Substitutions in a minibinder against a Rhodococcus PAS domain S-box protein

A tryptophan in a loop just beyond a strand stands out at this site on the PAS domain S-box protein from Rhodococcus sp. D2-41. The site also includes strands rich in valine, leucine and alanine, several arginines, and a helical stretch. The binder has 66 residues, with two helices joined by a loop. All structures and changes in binding described here are computed predictions, and none comes from an experiment.

Target sequence: MHDKALTSSTAGGIDASDYAELLANLDLAVAVNDTCGRIYAINDAFADLFGYSVQEAPHVNIRQMVPADYGDDLEHHWAALDSGETRSMSGGRKLIHKDGSTRWVRVHASAARRQDRTLVLTVVEDWTDHKWSDPGFMASTDPADSGN

Starting binder sequence: DEYSEEEKEEIKLIQKAVDPFTPEMVEHEKFWISKNLTEEEREAVYDERDEIYDELFEEMVEVLEQ

Structure prediction before any mutation:
Amino acid sequence: MHDKALTSSTAGGIDASDYAELLANLDLAVAVNDTCGRIYAINDAFADLFGYSVQEAPHVNIRQMVPADYGDDLEHHWAALDSGETRSMSGGRKLIHKDGSTRWVRVHASAARRQDRTLVLTVVEDWTDHKWSDPGFMASTDPADSGN
Amino acid sequence: DEYSEEEKEEIKLIQKAVDPFTPEMVEHEKFWISKNLTEEEREAVYDERDEIYDELFEEMVEVLEQ
Repeated sequence: MHDKALTSSTAGGIDASDYAELLANLDLAVAVNDTCGRIYAINDAFADLFGYSVQEAPHVNIRQMVPADYGDDLEHHWAALDSGETRSMSGGRKLIHKDGSTRWVRVHASAARRQDRTLVLTVVEDWTDHKWSDPGFMASTDPADSGN
Repeated sequence: DEYSEEEKEEIKLIQKAVDPFTPEMVEHEKFWISKNLTEEEREAVYDERDEIYDELFEEMVEVLEQ
């Protein structure tokens, strides 16, 4: 039995049918955005999780997906990424689907600098199914929203 | 309220740059999700996974600047 993951040195060694099957089974949603909340790109998992199409994504601002009472924290996090105070940040939080319902997720935001702006990779893991089965996960983080 | 034509072209370039990295991210995530992990092990997996995503994203952005 192998004790460590064996990965191919060729990242492109996965054929197209394997790739499509892996994406269909992945709960990992990905967006590329900036520190103003503009979404530049999403994958299919992000589209499925939040109800936006890939075509809609460039017209969506992440502020629309964050509960209103967390907006100041969001702006603080983007400022820290933009200034270089932090390179990345992670946390569990509630995000809002296009239909207004909520999704409990883990977010990892990673910043990378371009010439004239900071780009952010936003990786979202849907914890709705796993949150309620994981002991201690964010048990006290949103006291107002238990009525799914 | 709408993106300019320059911004629309930039969005297309970013989408193209993200697509080649997605299979690697998917394969790594599937490996870690399939393991039975304690909470401590899960936190370590998240830390390692997050570092990999940080590195991949910087690589992607560097390609865009060429």

Each candidate alters the baseline, the best binder so far, and is compared with it.

Candidate 1 combines Pro23→Leu, Arg49→Asn and Asp54→Tyr, and the modelled interface improves. In helix 2, Arg49 forms a salt bridge with target Glu125 but also lies near target Arg106; Asn49 gives up both the attraction and the repulsion. Tyr54 packs against target His108, replacing the aspartate's hydrogen bonds to target Ser88, His108 and Ser110. Leu23, in helix 1, only grazes target Tyr19. The binder shifts, bringing its Phe21 onto target Leu121. Charge relief and aromatic packing may both contribute, and all three substitutions enter the baseline.

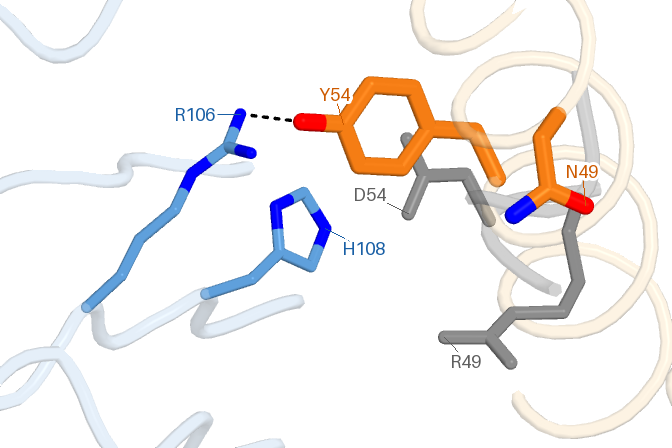
Asp54→Tyr and Arg49→Asn near target Arg106 and His108, with old side chains gray, new ones orange and target residues blue. In every panel, a dashed line is a polar contact in that particular model; the text follows the consensus of the predictions, so the two can differ.

Candidate 2 makes Ile14→Val in helix 1, and predicted binding is stronger. Valine keeps the packing against target Val32 and Tyr40 but no longer reaches target Leu119. The smaller side chain may let the binder settle differently: its Glu10 now rests on target Tyr40, and its Glu51 pairs with target Arg87. Val14 is carried forward.

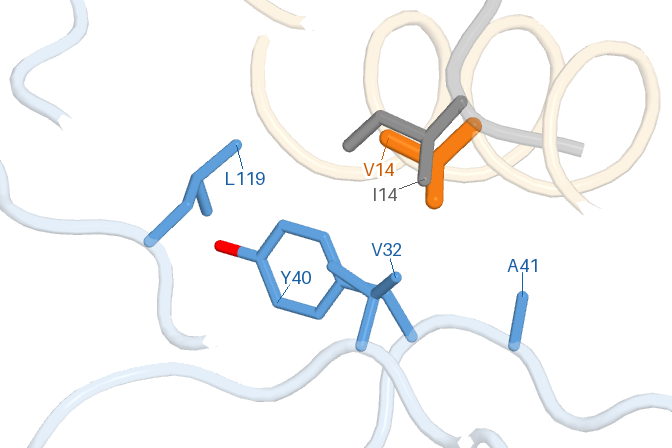
Ile14→Val with target Val32, Tyr40, Ala41 and Leu119.

Candidate 3, with Glu10→Ala, Val26→Phe and Tyr46→Ser, scores far below the baseline. It cannot be placed reliably on the target, so only the old contacts offer clues. Binder Glu10 forms salt bridges with target Arg114 and Arg117, binder Val26 meets target Leu26 and Leu28, and binder Tyr46 lies against target Arg106, Glu125 and Trp127. Lost charge, crowding or lost aromatic surface could each be responsible.

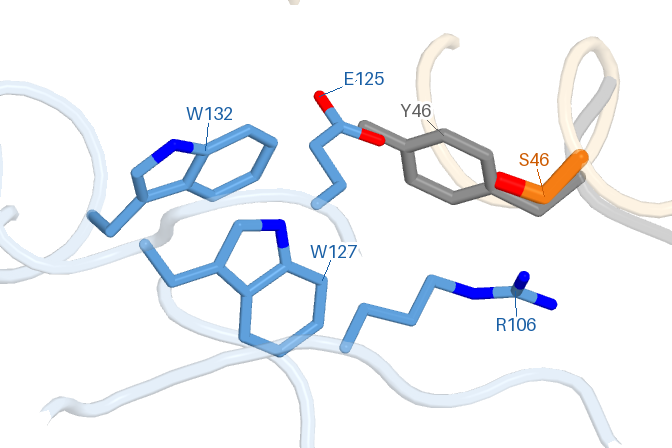
Tyr46→Ser with target Arg106, Glu125, Trp127 and Trp132.

Candidate 4 pairs Phe21→Lys with Asp47→Ser. The predicted effect is strongly negative, leaving the binder's position uncertain. Asp47 has no stable target contact, whereas Phe21 covers target Leu121, a hydrophobic neighbor that probably suits a charged lysine poorly.

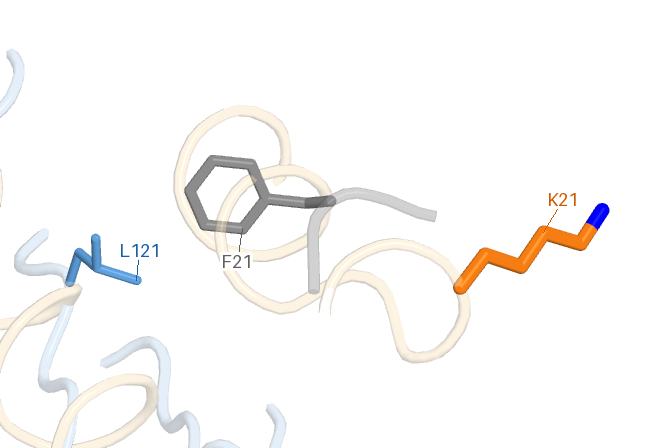
Phe21→Lys beside target Leu121.

Candidate 5 carries Tyr3→Leu, Arg42→Lys and Phe57→Leu, and predicted binding is much weaker, with no dependable arrangement of the complex. In the baseline, Phe57 extends from helix 2 onto a hydrophobic patch of target Val32, Ala111, Ala112, Leu119, Val120 and Leu121, which leucine may underfill. Binder Tyr3 hydrogen-bonds to the backbone of target Ile39 and Pro58, something a leucine side chain cannot do. Binder Arg42 has no regular partner.

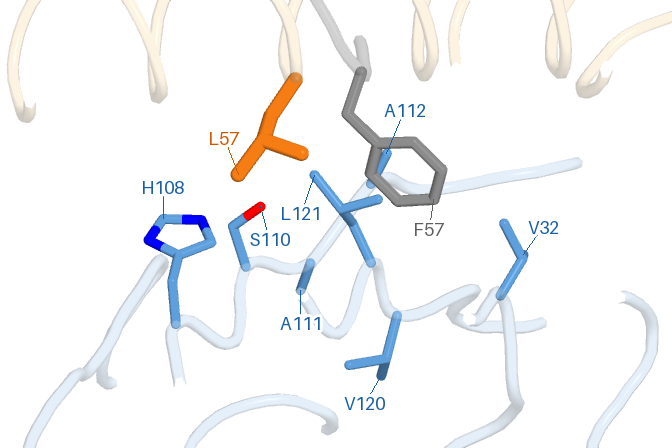
Phe57→Leu with target Val32, Ala111, Ala112, Val120 and Leu121.

Candidate 6 introduces Lys30→Tyr, Tyr53→Phe and Phe57→Leu. The modelled interface deteriorates sharply, and no reliable placement emerges. Lys30 has no lasting contact to lose, while Tyr53, which meets target His108 and Val123, loses only its hydroxyl. The repeated loss of the Phe57 ring is a plausible cause, though it is not isolated.

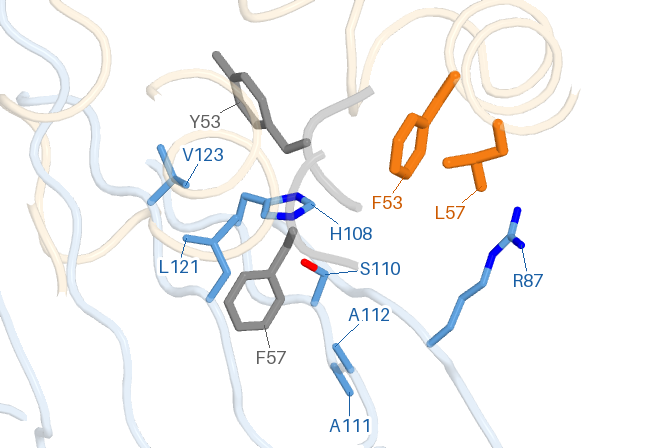
Phe57→Leu and Tyr53→Phe with target His108, Ala112, Leu121 and Val123.

Candidate 7, Val26→Trp with Phe57→Val, is predicted to be very harmful. Its geometry is unresolved, but tryptophan may crowd target Leu26 and Leu28, while valine is probably too short to span the hydrophobic patch.

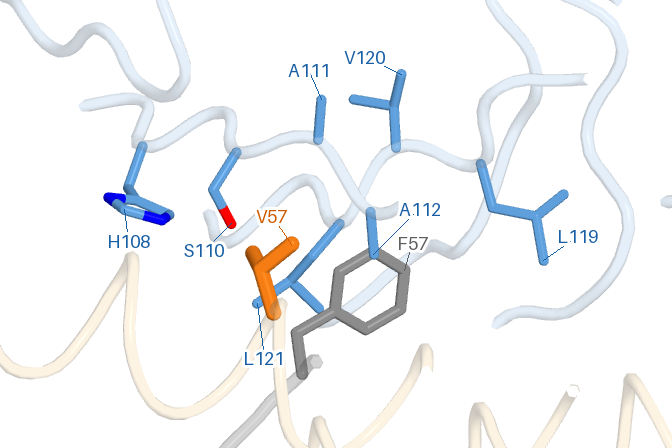
Phe57→Val with target Ala111, Ala112, Leu119, Val120 and Leu121.

Candidate 8 makes Gln15→Asn and Glu43→Arg and scores far below the baseline, without a trustworthy pose. From helix 1, Gln15 hydrogen-bonds to the backbone of target Tyr40 and touches target Ala41. Asparagine, one carbon shorter, may not reach. Glu43, in helix 2, makes no consistent contact, although reversing its charge could also matter.

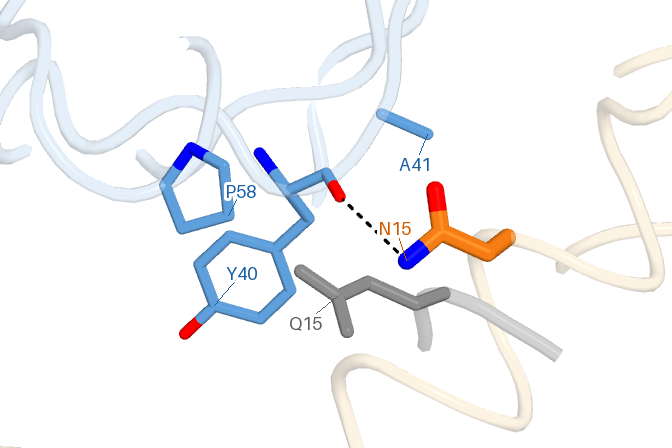
Gln15→Asn with target Tyr40, Ala41 and Pro58.

Candidate 9 combines Glu7→Gly and Leu64→Val. Predicted binding is far weaker, and the placement is doubtful. Glycine removes the charge that pairs with target Arg38 and Arg117 and may loosen helix 1. Valine shortens a helix 2 side chain that leans on target Arg114.

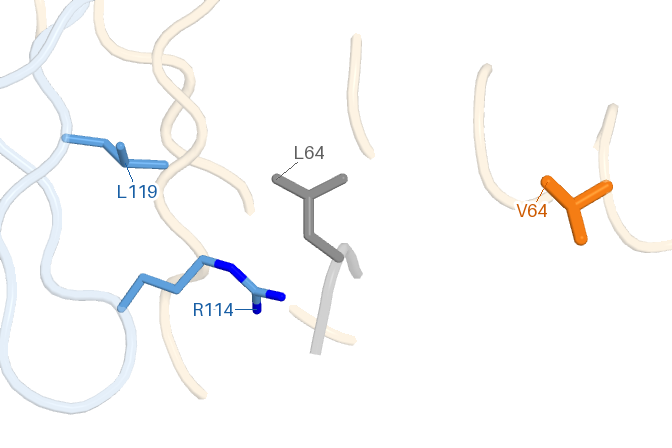
Leu64→Val with target Arg114 and Leu119.

Candidate 10 alters helix 2 with Tyr54→Asn, Phe57→Tyr and Glu58→Tyr, and the predicted effect is strongly negative. No clear binding geometry results. Position 54 loses the ring that lies against target Arg87 and Ser110, and position 57 gains a hydroxyl that may be costly to bury. Binder Glu58 only brushes target Ala111 and Ala112.

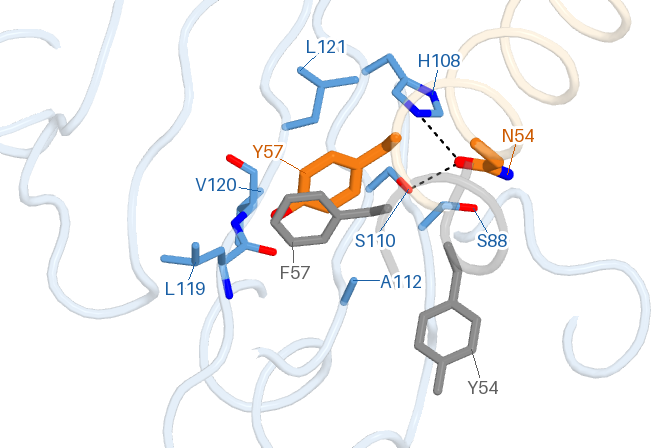
Phe57→Tyr and Tyr54→Asn with target His108, Ser110, Ala112 and Leu121.

In candidate 11, Glu7→Ala and Glu43→Ser, the modelled interface deteriorates greatly and the binder has no reliable position. Alanine favors helices, so the lost salt bridges to target Arg38 and Arg117 are a likelier explanation here than a loosened helix 1.

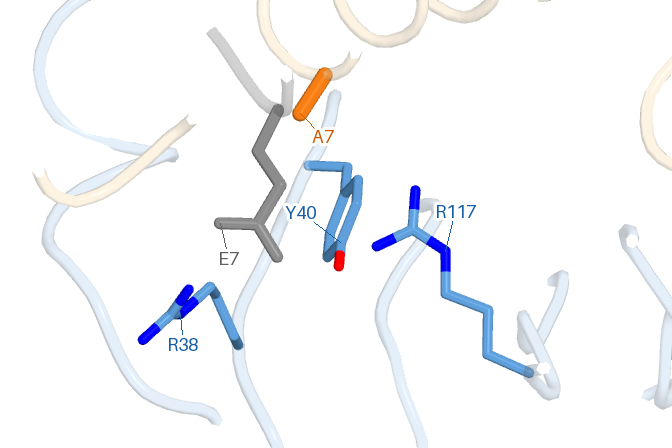
Glu7→Ala with target Arg38, Tyr40 and Arg117.

Candidate 12, Glu7→Arg with Glu43→Lys, scores far below the baseline and cannot be positioned with confidence. Arg7 would be expected to repel those same target arginines. Both substitutions also make the binder less negative, so their effects cannot be separated. The baseline remains candidate 2.

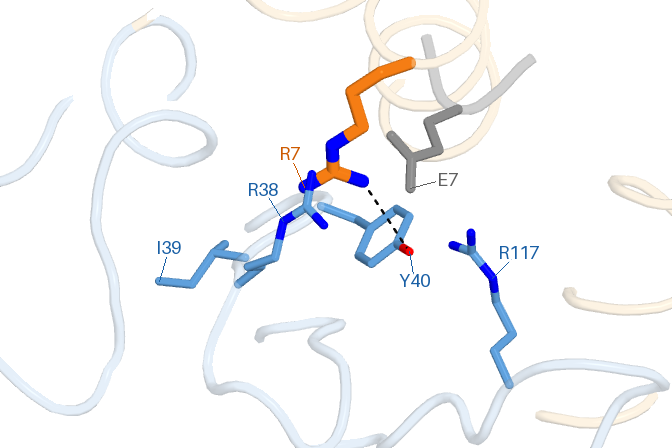
Glu7→Arg with target Arg38, Ile39, Tyr40 and Arg117.

Candidate 13 pairs Glu29→Arg with Val63→Glu, and predicted binding is much stronger. In the binder's connecting loop, Glu29 sits near the like charge of target Glu125. Arg29 forms a salt bridge there instead, hydrogen-bonds to the side chain and backbone of target Asn25, and packs against target Leu28. Nearby, binder Phe31 gains contact with target Asn25, and binder Ser34 hydrogen-bonds to target Glu21. Position 63 has no stable contact before or after, suggesting that Arg29 matters more. Both substitutions join the baseline.

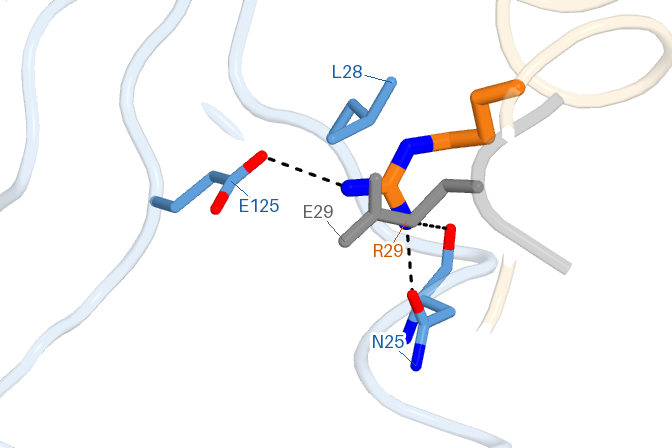
Glu29→Arg with target Asn25, Leu28 and Glu125.

Candidate 14 carries Tyr3→Phe, Asn36→Glu and Phe57→Ile, a set predicted to be very harmful. Phe3 still packs against target Arg38 and Pro58 but lacks the tyrosine's hydrogen bonds to the target backbone. As the binder shifts, Ile57 meets target His108 and Val123 instead of the original patch, and binder Phe21 leaves target Leu121. Position 36 remains without a partner. The changes at 3 and 57 may each weaken an anchor.

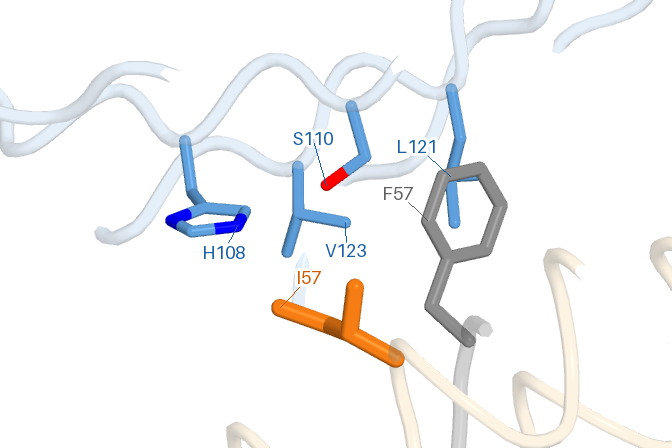
Phe57→Ile with target His108, Ser110, Leu121 and Val123.

Candidate 15 makes Arg29→Met, Asp50→Gln and Tyr54→Ser, and the modelled interface deteriorates severely. Met29 touches target Leu26 but makes none of the arginine's polar contacts. Gln50 stays against target His108, losing the aspartate's salt bridge to target Arg106 and hydrogen bonds to target Ser90 and His108. Ser54 hardly reaches target Ser110. The pose moves, and the losses probably add up.

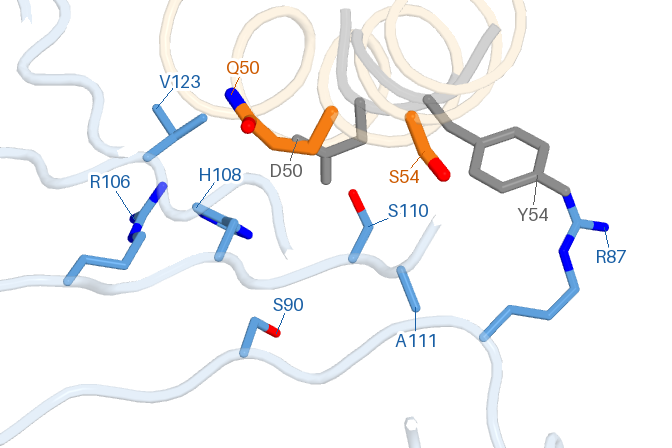
Asp50→Gln and Tyr54→Ser with target Arg87, Ser90, Arg106, His108 and Ser110.

Candidate 16, Lys35→Arg, is predicted to be harmless, scoring about level with the baseline. Either loop residue forms a salt bridge with target Asp18 and a hydrogen bond to the backbone of target Gly13, so both positive side chains appear to serve. The baseline keeps Lys35.

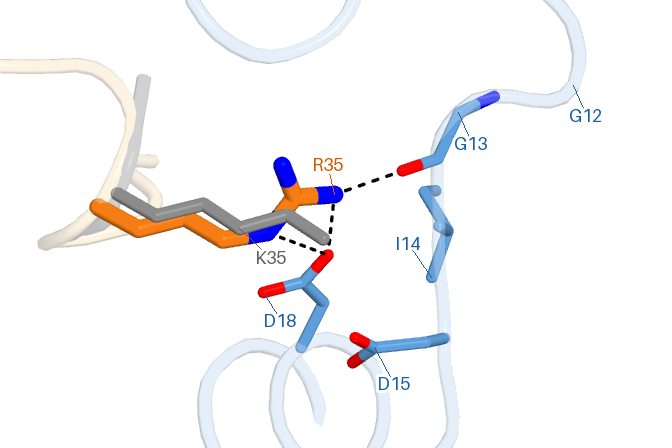
Lys35→Arg with target Gly13, Asp15 and Asp18.

Candidate 17 makes Arg29→Ser, and the predicted effect is negative. Serine keeps none of the contacts with target Asn25, Leu28 and Glu125, and binder Phe31 and Ile33 also lose packing. This lone substitution shows that Arg29 contributes in the model, perhaps partly by holding the loop against the target. Arg29 stays.

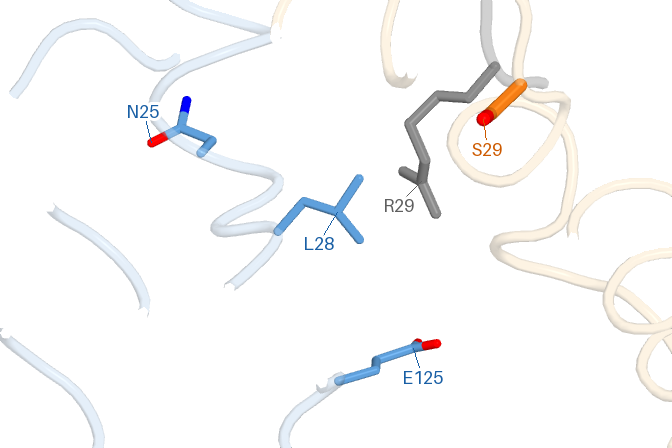
Arg29→Ser with target Asn25, Leu28 and Glu125.

Candidate 18 combines Phe57→Leu and Leu64→Ala. Predicted binding is far weaker, with no dependable placement. In this baseline Leu64 only skims target Arg114 and Leu119, so removing the ring from the hydrophobic patch is the likelier cause.

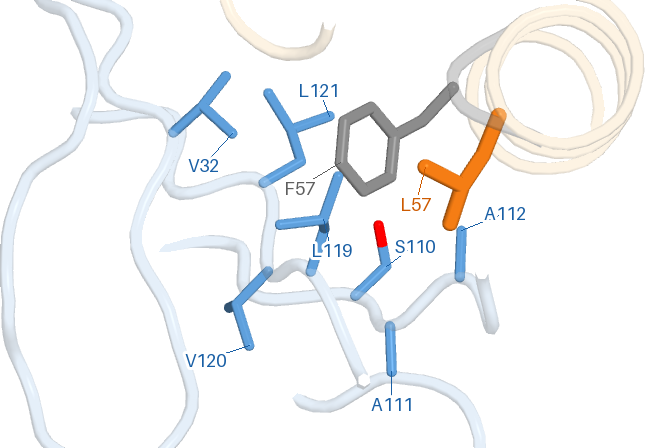
Phe57→Leu with target Val32, Ala112, Leu119, Val120 and Leu121.

The best design overall is candidate 13, which carries Ile14→Val, Pro23→Leu, Glu29→Arg, Arg49→Asn, Asp54→Tyr and Val63→Glu. It scores far above the starting binder, and its interface is predicted with confidence.

Final binder sequence: DEYSEEEKEEIKLVQKAVDPFTLEMVEHRKFWISKNLTEEEREAVYDENDEIYYELFEEMVEELEQ

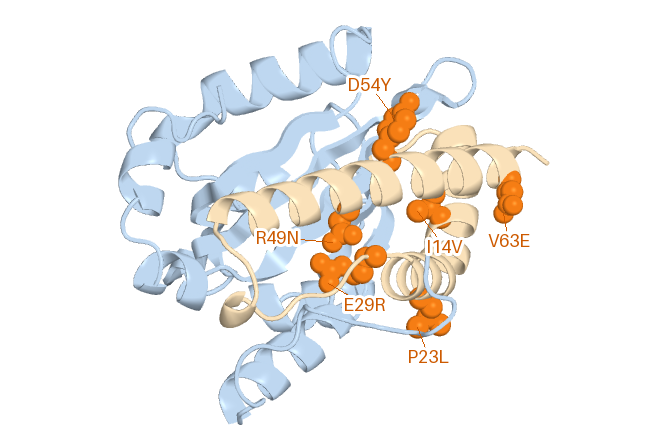
The final complex, with the target pale blue, the binder pale orange and side chains that differ from the start as orange spheres.

Against this target, the predictions favor a hydrophobic center surrounded by matched charges. At the center they favor binder Phe57 on the patch around target Val32, Ala112 and Leu121, supported by valines at binder positions 14 and 26 and aromatic rings at 21, 46, 53 and 54. Every candidate replacing Phe57 scores far lower, although each also carries other substitutions.

Around that center, the predictions favor binder Arg29 facing target Asn25 and Glu125, and lysine or arginine at binder position 35 facing target Asp18. On the less direct evidence of combined substitutions, they favor acidic residues at binder positions 7, 10 and 50 opposite target arginines, and binder Tyr3 and Gln15 for hydrogen bonds to the target backbone. They argue against shrinking the aromatic side chains, enlarging position 26, putting polar groups on the hydrophobic patch, and placing like charges together across the interface.